# Recognition of Npun_R3866 by a nanobody

The target is the putative regulatory protein Npun_R3866 from *Nostoc punctiforme*.

Target sequence: MEIQLINIGFGNIVSANRVVAIVSPESAPIKRIITDARDRGQLIDATYGRRTRAVIITDSSHVILSAIQPETVANRFVISRDHQTVDN

Starting nanobody, numbered sequentially along the chain: DVQLVESGGGLVQAGGSLGLSCAASGTSIRRQIMGWYRQAPGKQREMVATSFLSVHTDYADSAKGRFTISRDNAKNTVYLQMNSLKPEDTAVYYCNYARLGIGKPVEEYWGQGTQVTVSS

Here is the predicted structure of the unmutated complex.
Amino acid sequence: MEIQLINIGFGNIVSANRVVAIVSPESAPIKRIITDARDRGQLIDATYGRRTRAVIITDSSHVILSAIQPETVANRFVISRDHQTVDN
Amino acid sequence: DVQLVESGGGLVQAGGSLGLSCAASGTSIRRQIMGWYRQAPGKQREMVATSFLSVHTDYADSAKGRFTISRDNAKNTVYLQMNSLKPEDTAVYYCNYARLGIGKPVEEYWGQGTQVTVSS
Repeated sequence: MEIQLINIGFGNIVSANRVVAIVSPESAPIKRIITDARDRGQLIDATYGRRTRAVIITDSSHVILSAIQPETVANRFVISRDHQTVDN
Repeated sequence: DVQLVESGGGLVQAGGSLGLSCAASGTSIRRQIMGWYRQAPGKQREMVATSFLSVHTDYADSAKGRFTISRDNAKNTVYLQMNSLKPEDTAVYYCNYARLGIGKPVEEYWGQGTQVTVSS
């Protein structure tokens, strides 16, 4: 099994194959997910006090808050998922 | 295109039970947020129940203990079992699908609704 890791800031990493979504915290469904994860003890705050810019949702129902923009985290995710044939 | 079709609504006596179904097409509901919302006349649409990853559910306080959301990913269908129904549960019930993405905005889709009427 190949495990690909994504740096989500401040020395935190997540396995790419566990990620379900990488979105901004702006929409109502995402805000509900954040609140629910906090209430059930599965919210991981990786912002270190900075503004939340990305919400990373895993298939284990953990929710990770990151101060890295969603597009940046997503680019790291896409590169990790697509690296298997990228050679020069 | 994503389409959601609700069914199972109707007239039921207070204390009774009713099962709603929402069949999705044009997408997979696996790993997406599914939900049931309702809107009574003159009121705002409110969340009743949501389901995420098939194992995580959330309910409005008014629904807890009486309503159960479930899903069958193989049939691409989400259900709402409503027990111990009360007249105040009378509303149009809507299926909601919130598509999660990787670096993309969340997209929401709604069904046309199914009427549930609970008589005294």

Every structure and binding effect described here is a computational prediction, not a measurement.

## T50D and H56N

The first variant changes two residues in the binder's CDR2. T50 has no stable contact with the target, while H56 rests against target S61 and hydrogen-bonds to it.

The predicted effect is positive, and the variant becomes the template, the design on which further changes are made. D50 forms a salt bridge with target R32, and N56 hydrogen-bonds to target D36. Both suit the charged face of this target helix, which may explain the gain, although their contributions are not separated.

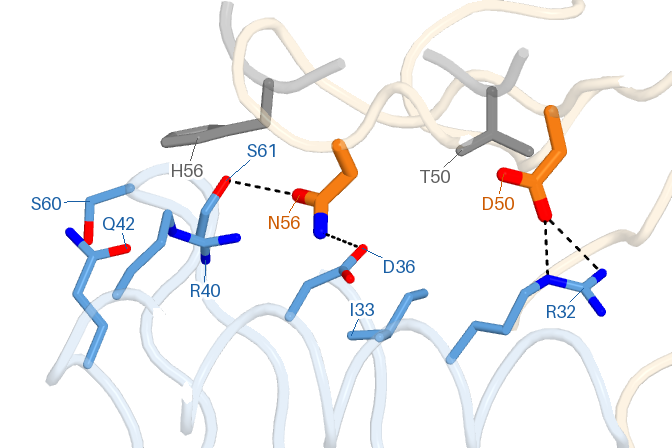
H56N and T50D near target R32, D36 and S61, with old side chains in gray, new ones in orange and target residues in blue. Throughout, dashed lines are the polar contacts of just the one model drawn; some don't hold up in repeat predictions, and the text doesn't count them.

## D50G, D58G and V106L

In the template, D50 pairs with target R32, D58 lies near the like-charged target D36, and V106 in CDR3 touches target V23 and I30.

The variant ranks far lower. G50 makes no lasting contact, G58 only grazes D36, and L106 keeps I30 alone. Binder Y37 also loses its hydrogen bond to R32. Leaving that arginine without these polar partners probably outweighs any relief of repulsion at position 58.

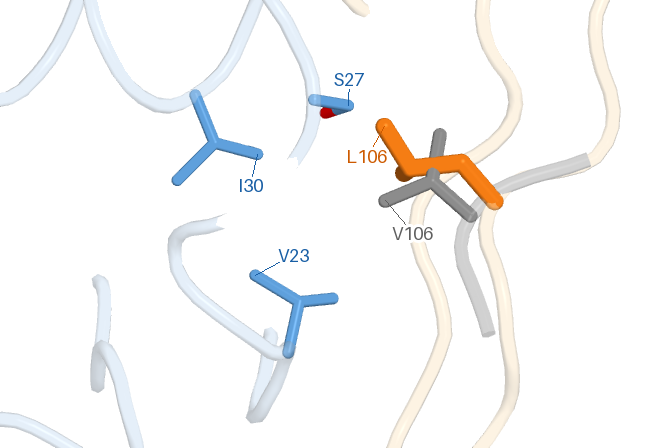
V106L beside target V23, S27 and I30.

## D50T, N56Y and I102F

Binder D50 and N56 engage target R32 and D36, while I102 in CDR3 sits against target I22 and A74.

A large predicted loss follows. Y56 reaches target I33, R40, S61 and V63, and F102 spreads over target V19 through I22 and F77, but T50 scarcely meets R32. The added aromatic packing apparently cannot make up for the lost polar interactions, or it may fit poorly itself.

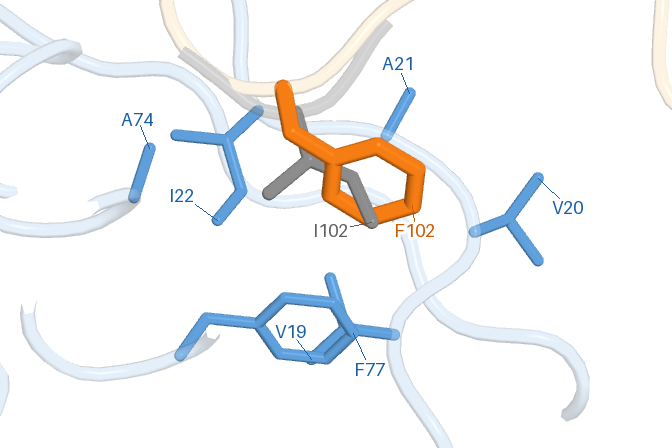
I102F among target V19 to I22, A74 and F77.

## R31Y, F52Y and G103Y

R31 in CDR1 lies on target V20 and forms a salt bridge with target D59. F52 in CDR2 covers target V20, I33 and I57, and G103 in CDR3 shares a backbone hydrogen bond with target I22.

The tyrosines are predicted to be strongly deleterious, and no reliable binding mode emerges. Possible causes include the missing charge, a hydroxyl on a nonpolar patch and crowding where the backbones meet.

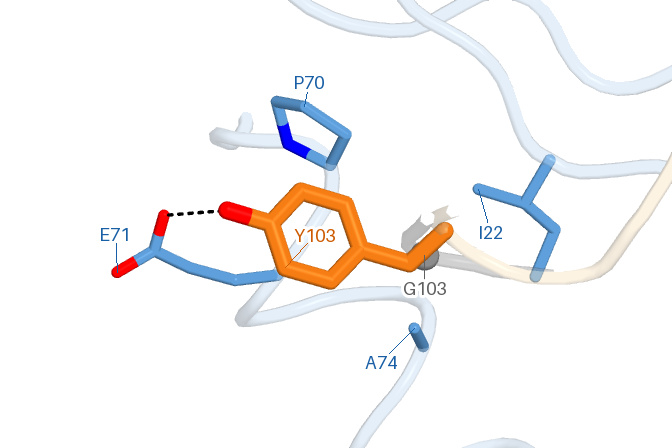
G103Y with target I22, P70, E71 and A74.

## F52L, D58R and L100V

Binder F52 occupies the hydrophobic patch around target I57, D58 neighbors target D36, and L100 in CDR3 contacts target A21.

The predicted effect is strongly negative. V100 retains A21, but L52 reaches only I57. R58 hydrogen-bonds to the backbone of target R32 while bringing two positive charges together, and framework M47 loses its contact with R32. Reversing the charge seems to trade one repulsion for another, and leucine probably underfills the patch.

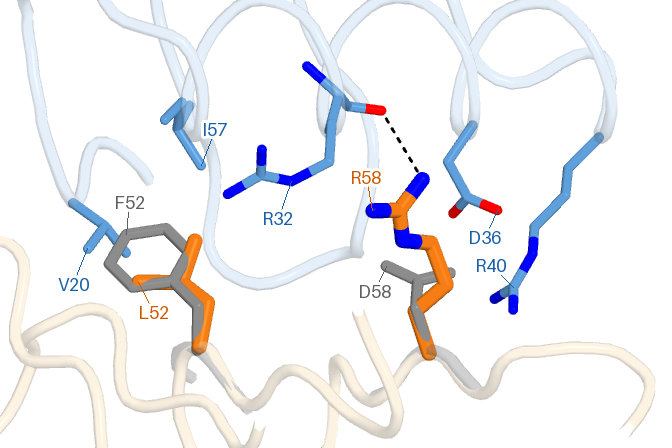
D58R and F52L near target V20, R32, D36 and I57, with the old binder laid onto the new pose.

## I33V and N56W

The binder's I33, in CDR1, leans on the target's P29 and I33. N56 hydrogen-bonds to D36 on the same target helix.

This pair ranks far below the template. V33 hardly reaches either partner, and W56 exchanges the hydrogen bond for packing against target I33, R40, S61 and V63. Binder F52 also loses target V20, suggesting that the altered side-chain sizes disturb the neighboring fit.

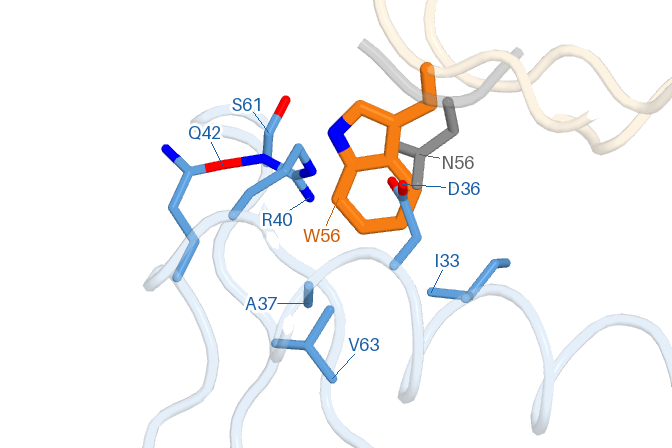
N56W amid target I33, D36, R40, S61 and V63.

## I33M and N56V

The same binder positions change again: I33, which touches target P29 and I33, and N56, the partner of target D36.

The combination is predicted to be very harmful. M33 keeps both contacts, while V56 touches D36 but has no side-chain group to hydrogen-bond with it. A nonpolar group against a carboxylate is a plausible cost, as is the greater flexibility of methionine.

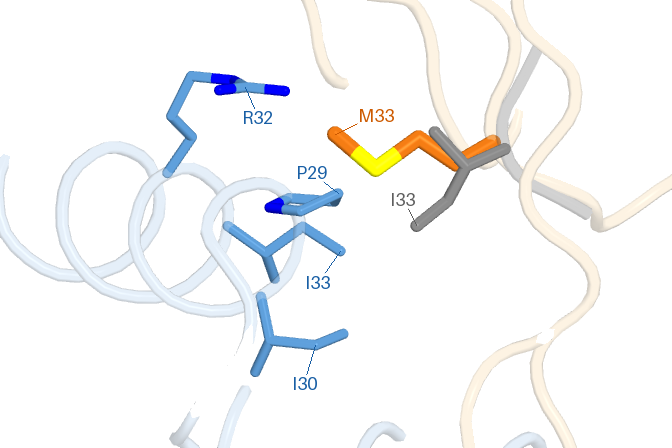
Binder I33M against target P29, I30, R32 and I33.

## N56T and I102D

Binder N56 bonds to target D36, and I102 lies against the nonpolar target residues I22 and A74.

The predicted loss is large, and the binder cannot be placed with confidence. Burying aspartate on a hydrophobic surface is likely to be costly, and the shorter threonine may also miss D36.

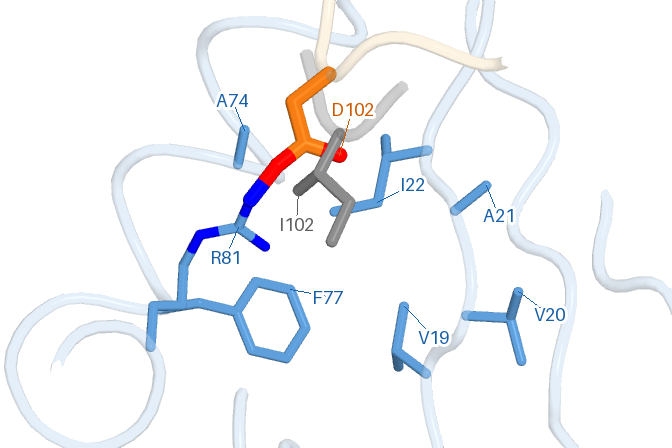
I102D with target V19 to I22, A74, F77 and R81.

## R31S, G103S and E108P

Binder R31 pairs with target D59, G103 bonds to the backbone of target I22, and E108 in CDR3 just brushes target P29.

Together the changes rank much lower, leaving the geometry of the complex uncertain. Serine cannot replace the salt bridge, and removing a glycine while adding a proline may restrict the shapes open to CDR3.

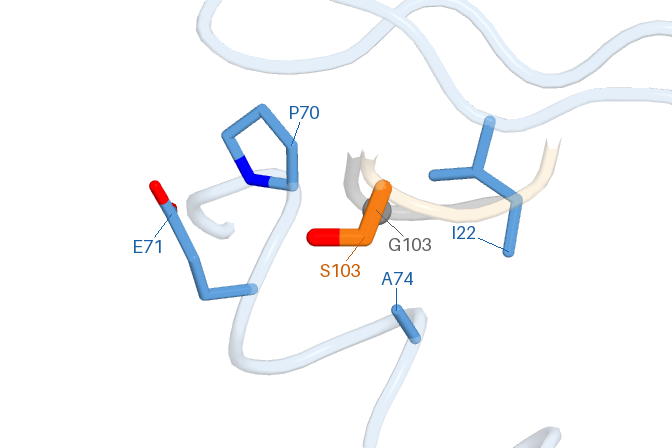
G103S near target I22, P70, E71 and A74.

## F52S, I102Q and G103A

Binder F52 covers target V20, I33 and I57. I102 touches target I22 and A74, next to the backbone bond between G103 and I22.

The predicted effect is sharply negative, with no dependable model of the complex. Two hydrophobic side chains become polar at once, which could explain the loss whether or not alanine fits at position 103.

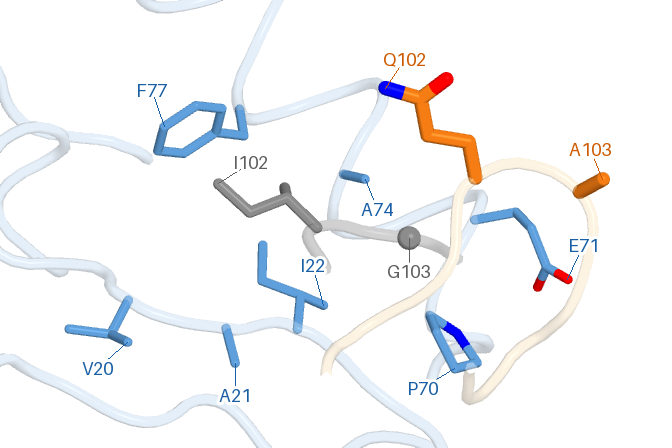
I102Q and G103A near target I22, A74 and F77, with the variant laid onto the earlier design's pose.

## L53T, L100M and E108L

L53 in CDR2 rests on target D59 and S61. Binder L100 touches target A21, and E108 makes only glancing contact with target P29.

These changes are predicted to be highly deleterious. M100 keeps A21 and extends to target I30 and I57, but neither T53 nor L108 holds a contact. Lost packing at position 53 may matter more than methionine's extra reach, although the contacts do not settle this.

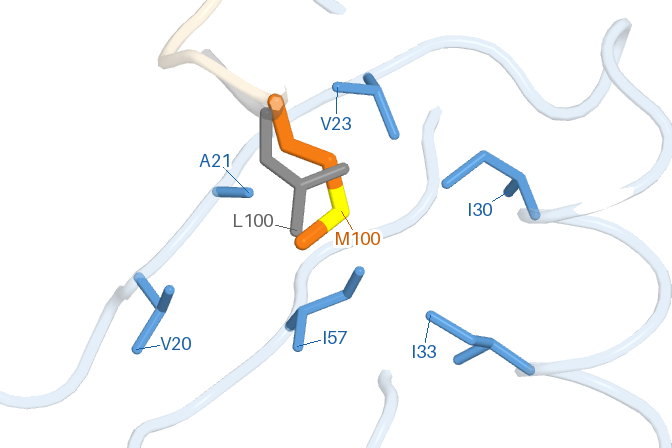
L100M among target A21, V23, I30 and I57.

## A98V, G101S and V106I

All three positions lie in CDR3. A98 has no persistent contact, G101 forms a backbone hydrogen bond with target I22, and V106 touches target V23 and I30.

The result is a predicted gain, and this variant becomes the template, retaining D50 and N56. V98 reaches target P29, S101 preserves the backbone bond, and I106 touches V23 but no longer I30. Slightly larger side chains may improve the fit without disturbing the backbone pairing, though no single change can take the credit.

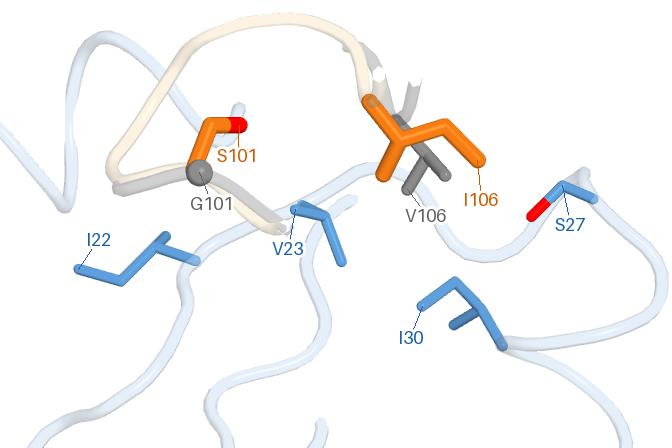
G101S and V106I beside target I22, V23, S27 and I30.

## R31G, V55Q and I106Q

In the new template, R31 contacts target V20 and D59, V55 in CDR2 lies against target R40, and I106 meets target V23.

The variant ranks far lower and yields no trustworthy binding geometry. Glycine removes both the charge and the packing surface of arginine, while the glutamines probably suit their sites less well than nonpolar side chains do.

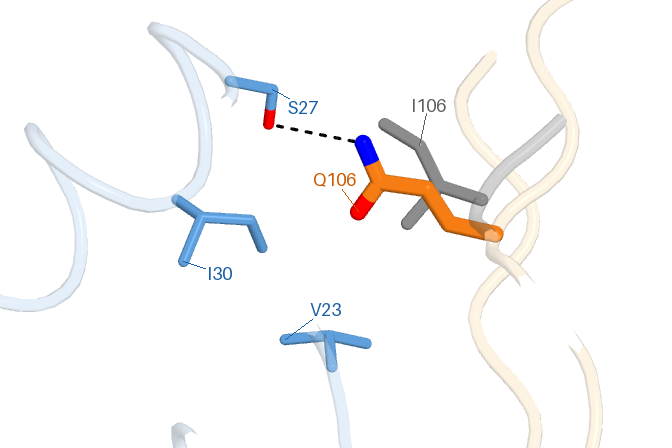
I106Q with target V23, S27 and I30.

## D50T, N56H and I106V

Three binder positions revert to their starting residues. Beforehand, D50 pairs with target R32, N56 bonds to target D36, and I106 touches target V23.

The reversion carries a large predicted loss. H56 hydrogen-bonds to target D36 and S61, and V106 regains target I30, yet T50 makes little contact with R32. Because the other two positions remain well engaged, the missing salt bridge is the likeliest cause.

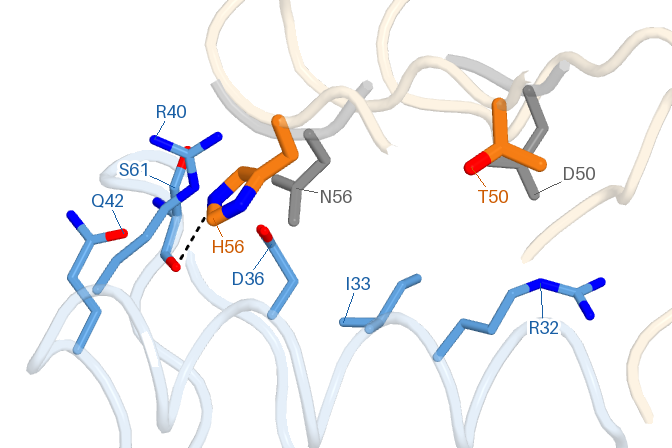
N56H and D50T near target R32, D36 and S61.

## L100I and I102D

Binder L100 and I102 lie along a target strand, the first on A21 and the second on I22 and the nearby helix residue A74.

The pair is predicted to be severely harmful, and the binder's position is unresolved. Both variants containing I102D behave this way, which points to the charge as a problem, although neither tests it alone.

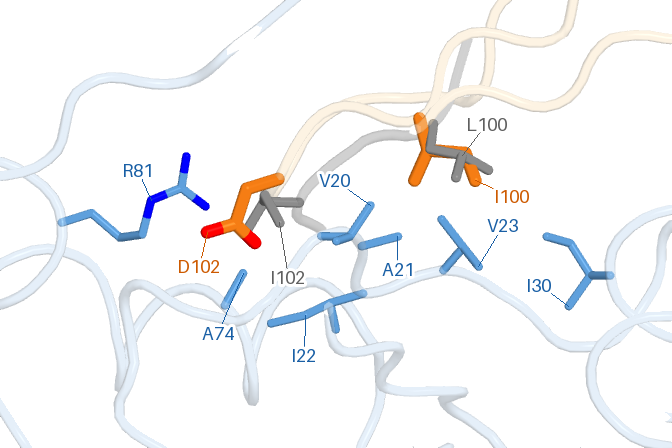
I102D and L100I near target A21, I22 and A74, with the variant laid onto the earlier design's pose.

## S28T and N56H

S28 in CDR1 makes no regular contact with the target, whereas binder N56 hydrogen-bonds to target D36.

The changes are predicted to be neutral, and the template stays as it is. T28 remains unengaged, while H56 keeps the D36 bond and also touches target R32 and I33. Histidine thus appears to be an adequate substitute here, suggesting that the loss on triple reversion comes mainly from D50T or I106V.

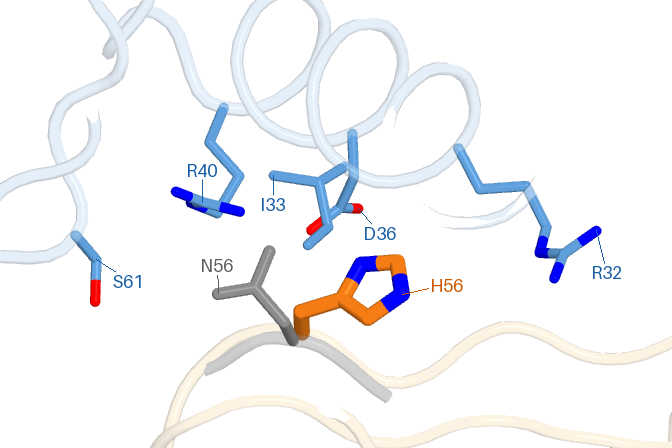
N56H beside target R32, I33, D36, R40 and S61.

## I29V and F52M

I29 in CDR1 has no stable target partner. Binder F52 spans target V20, I33 and I57.

The predicted effect is strongly negative. V29 is likewise unengaged, and M52 holds target I33 and I57 but loses V20. As with leucine, a hydrophobic chain seems unable to match the phenyl ring's coverage, though I29V could also act through the shape of CDR1.

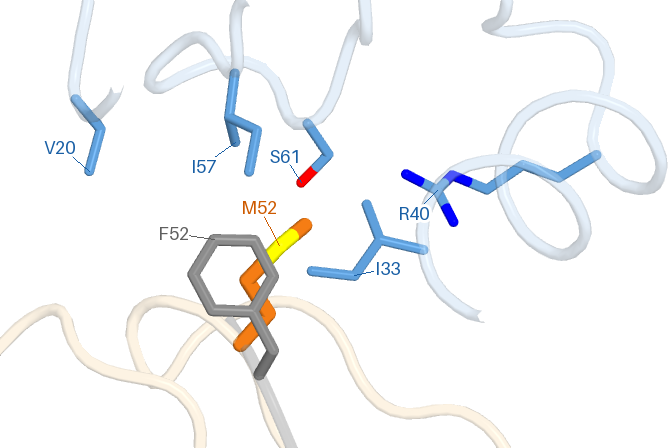
F52M with target V20, I33 and I57.

## S28N, R31F and L53V

Binder S28 has no steady partner, R31 lies on target V20 and pairs with target D59, and L53 touches target D59 and S61.

This variant ranks much lower. N28 gains no contact, F31 keeps V20 without the salt bridge, and V53 falls almost out of reach of its partners. A looser hold on the region around D59 is the probable reason.

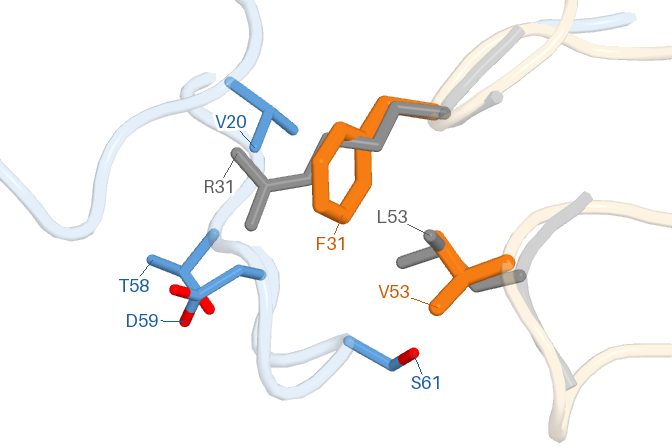
R31F and L53V near target V20, T58, D59 and S61.

## I33F, G103L and I106K

Binder I33 sits on target P29 and I33, G103 bonds to the backbone of target I22, and I106 contacts target V23.

The predicted loss is large, and no convincing arrangement of the complex is found. Added bulk at positions 33 and 103 may crowd the interface, while lysine would bring a charge to a nonpolar contact.

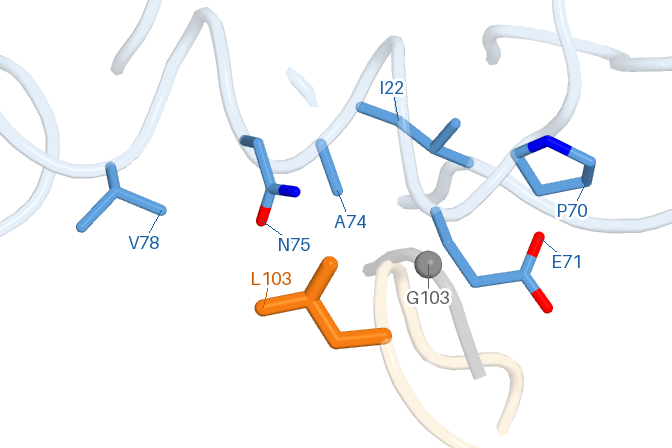
G103L near target I22, P70, E71 and A74, with the variant laid onto the earlier design's pose.

## The design with T50D, H56N, A98V, G101S and V106I

The best design carries these five changes. It ranks far higher than the starting nanobody, and its interface is predicted with moderate confidence.

Final sequence: DVQLVESGGGLVQAGGSLGLSCAASGTSIRRQIMGWYRQAPGKQREMVADSFLSVNTDYADSAKGRFTISRDNAKNTVYLQMNSLKPEDTAVYYCNYVRLSIGKPIEEYWGQGTQVTVSS

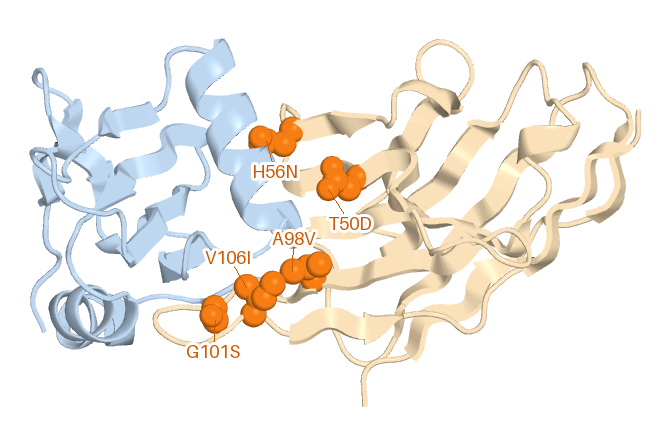
The final complex, with the target in pale blue, the binder in pale orange and side chains that differ from the start as orange spheres.

## What the target wants from a binder

Because every variant combines changes, the preferences of single positions are inferences. On the target's charged helix, the predictions favor aspartate at binder position 50 opposite R32, supported by framework Y37 and M47. They also favor a hydrogen-bond donor at 56, asparagine or histidine, opposite target D36. Around target D59, they favor arginine at binder position 31 and the reach of leucine at 53.

On the nonpolar surface, the preferred binder has phenylalanine at 52, covering target V20, I33 and I57, and isoleucine at 33, against target P29 and I33. Its CDR3 bonds to the backbone of target I22 through serine or glycine at 101 and glycine at 103. Aliphatic V98, L100, I102 and I106 surround that pairing and meet target P29, A21, I22 and V23, respectively.

The predictions disfavor variants that remove either salt bridge, replace binder F52 or G103, or put polar or charged side chains at 102 or 106. Nor do they reward variants in which bulky aromatics at 56 or 102 add packing while polar interactions are lost. They favor a binder that matches the target's charges and fills its hydrophobic surface closely, with the backbone pairing intact.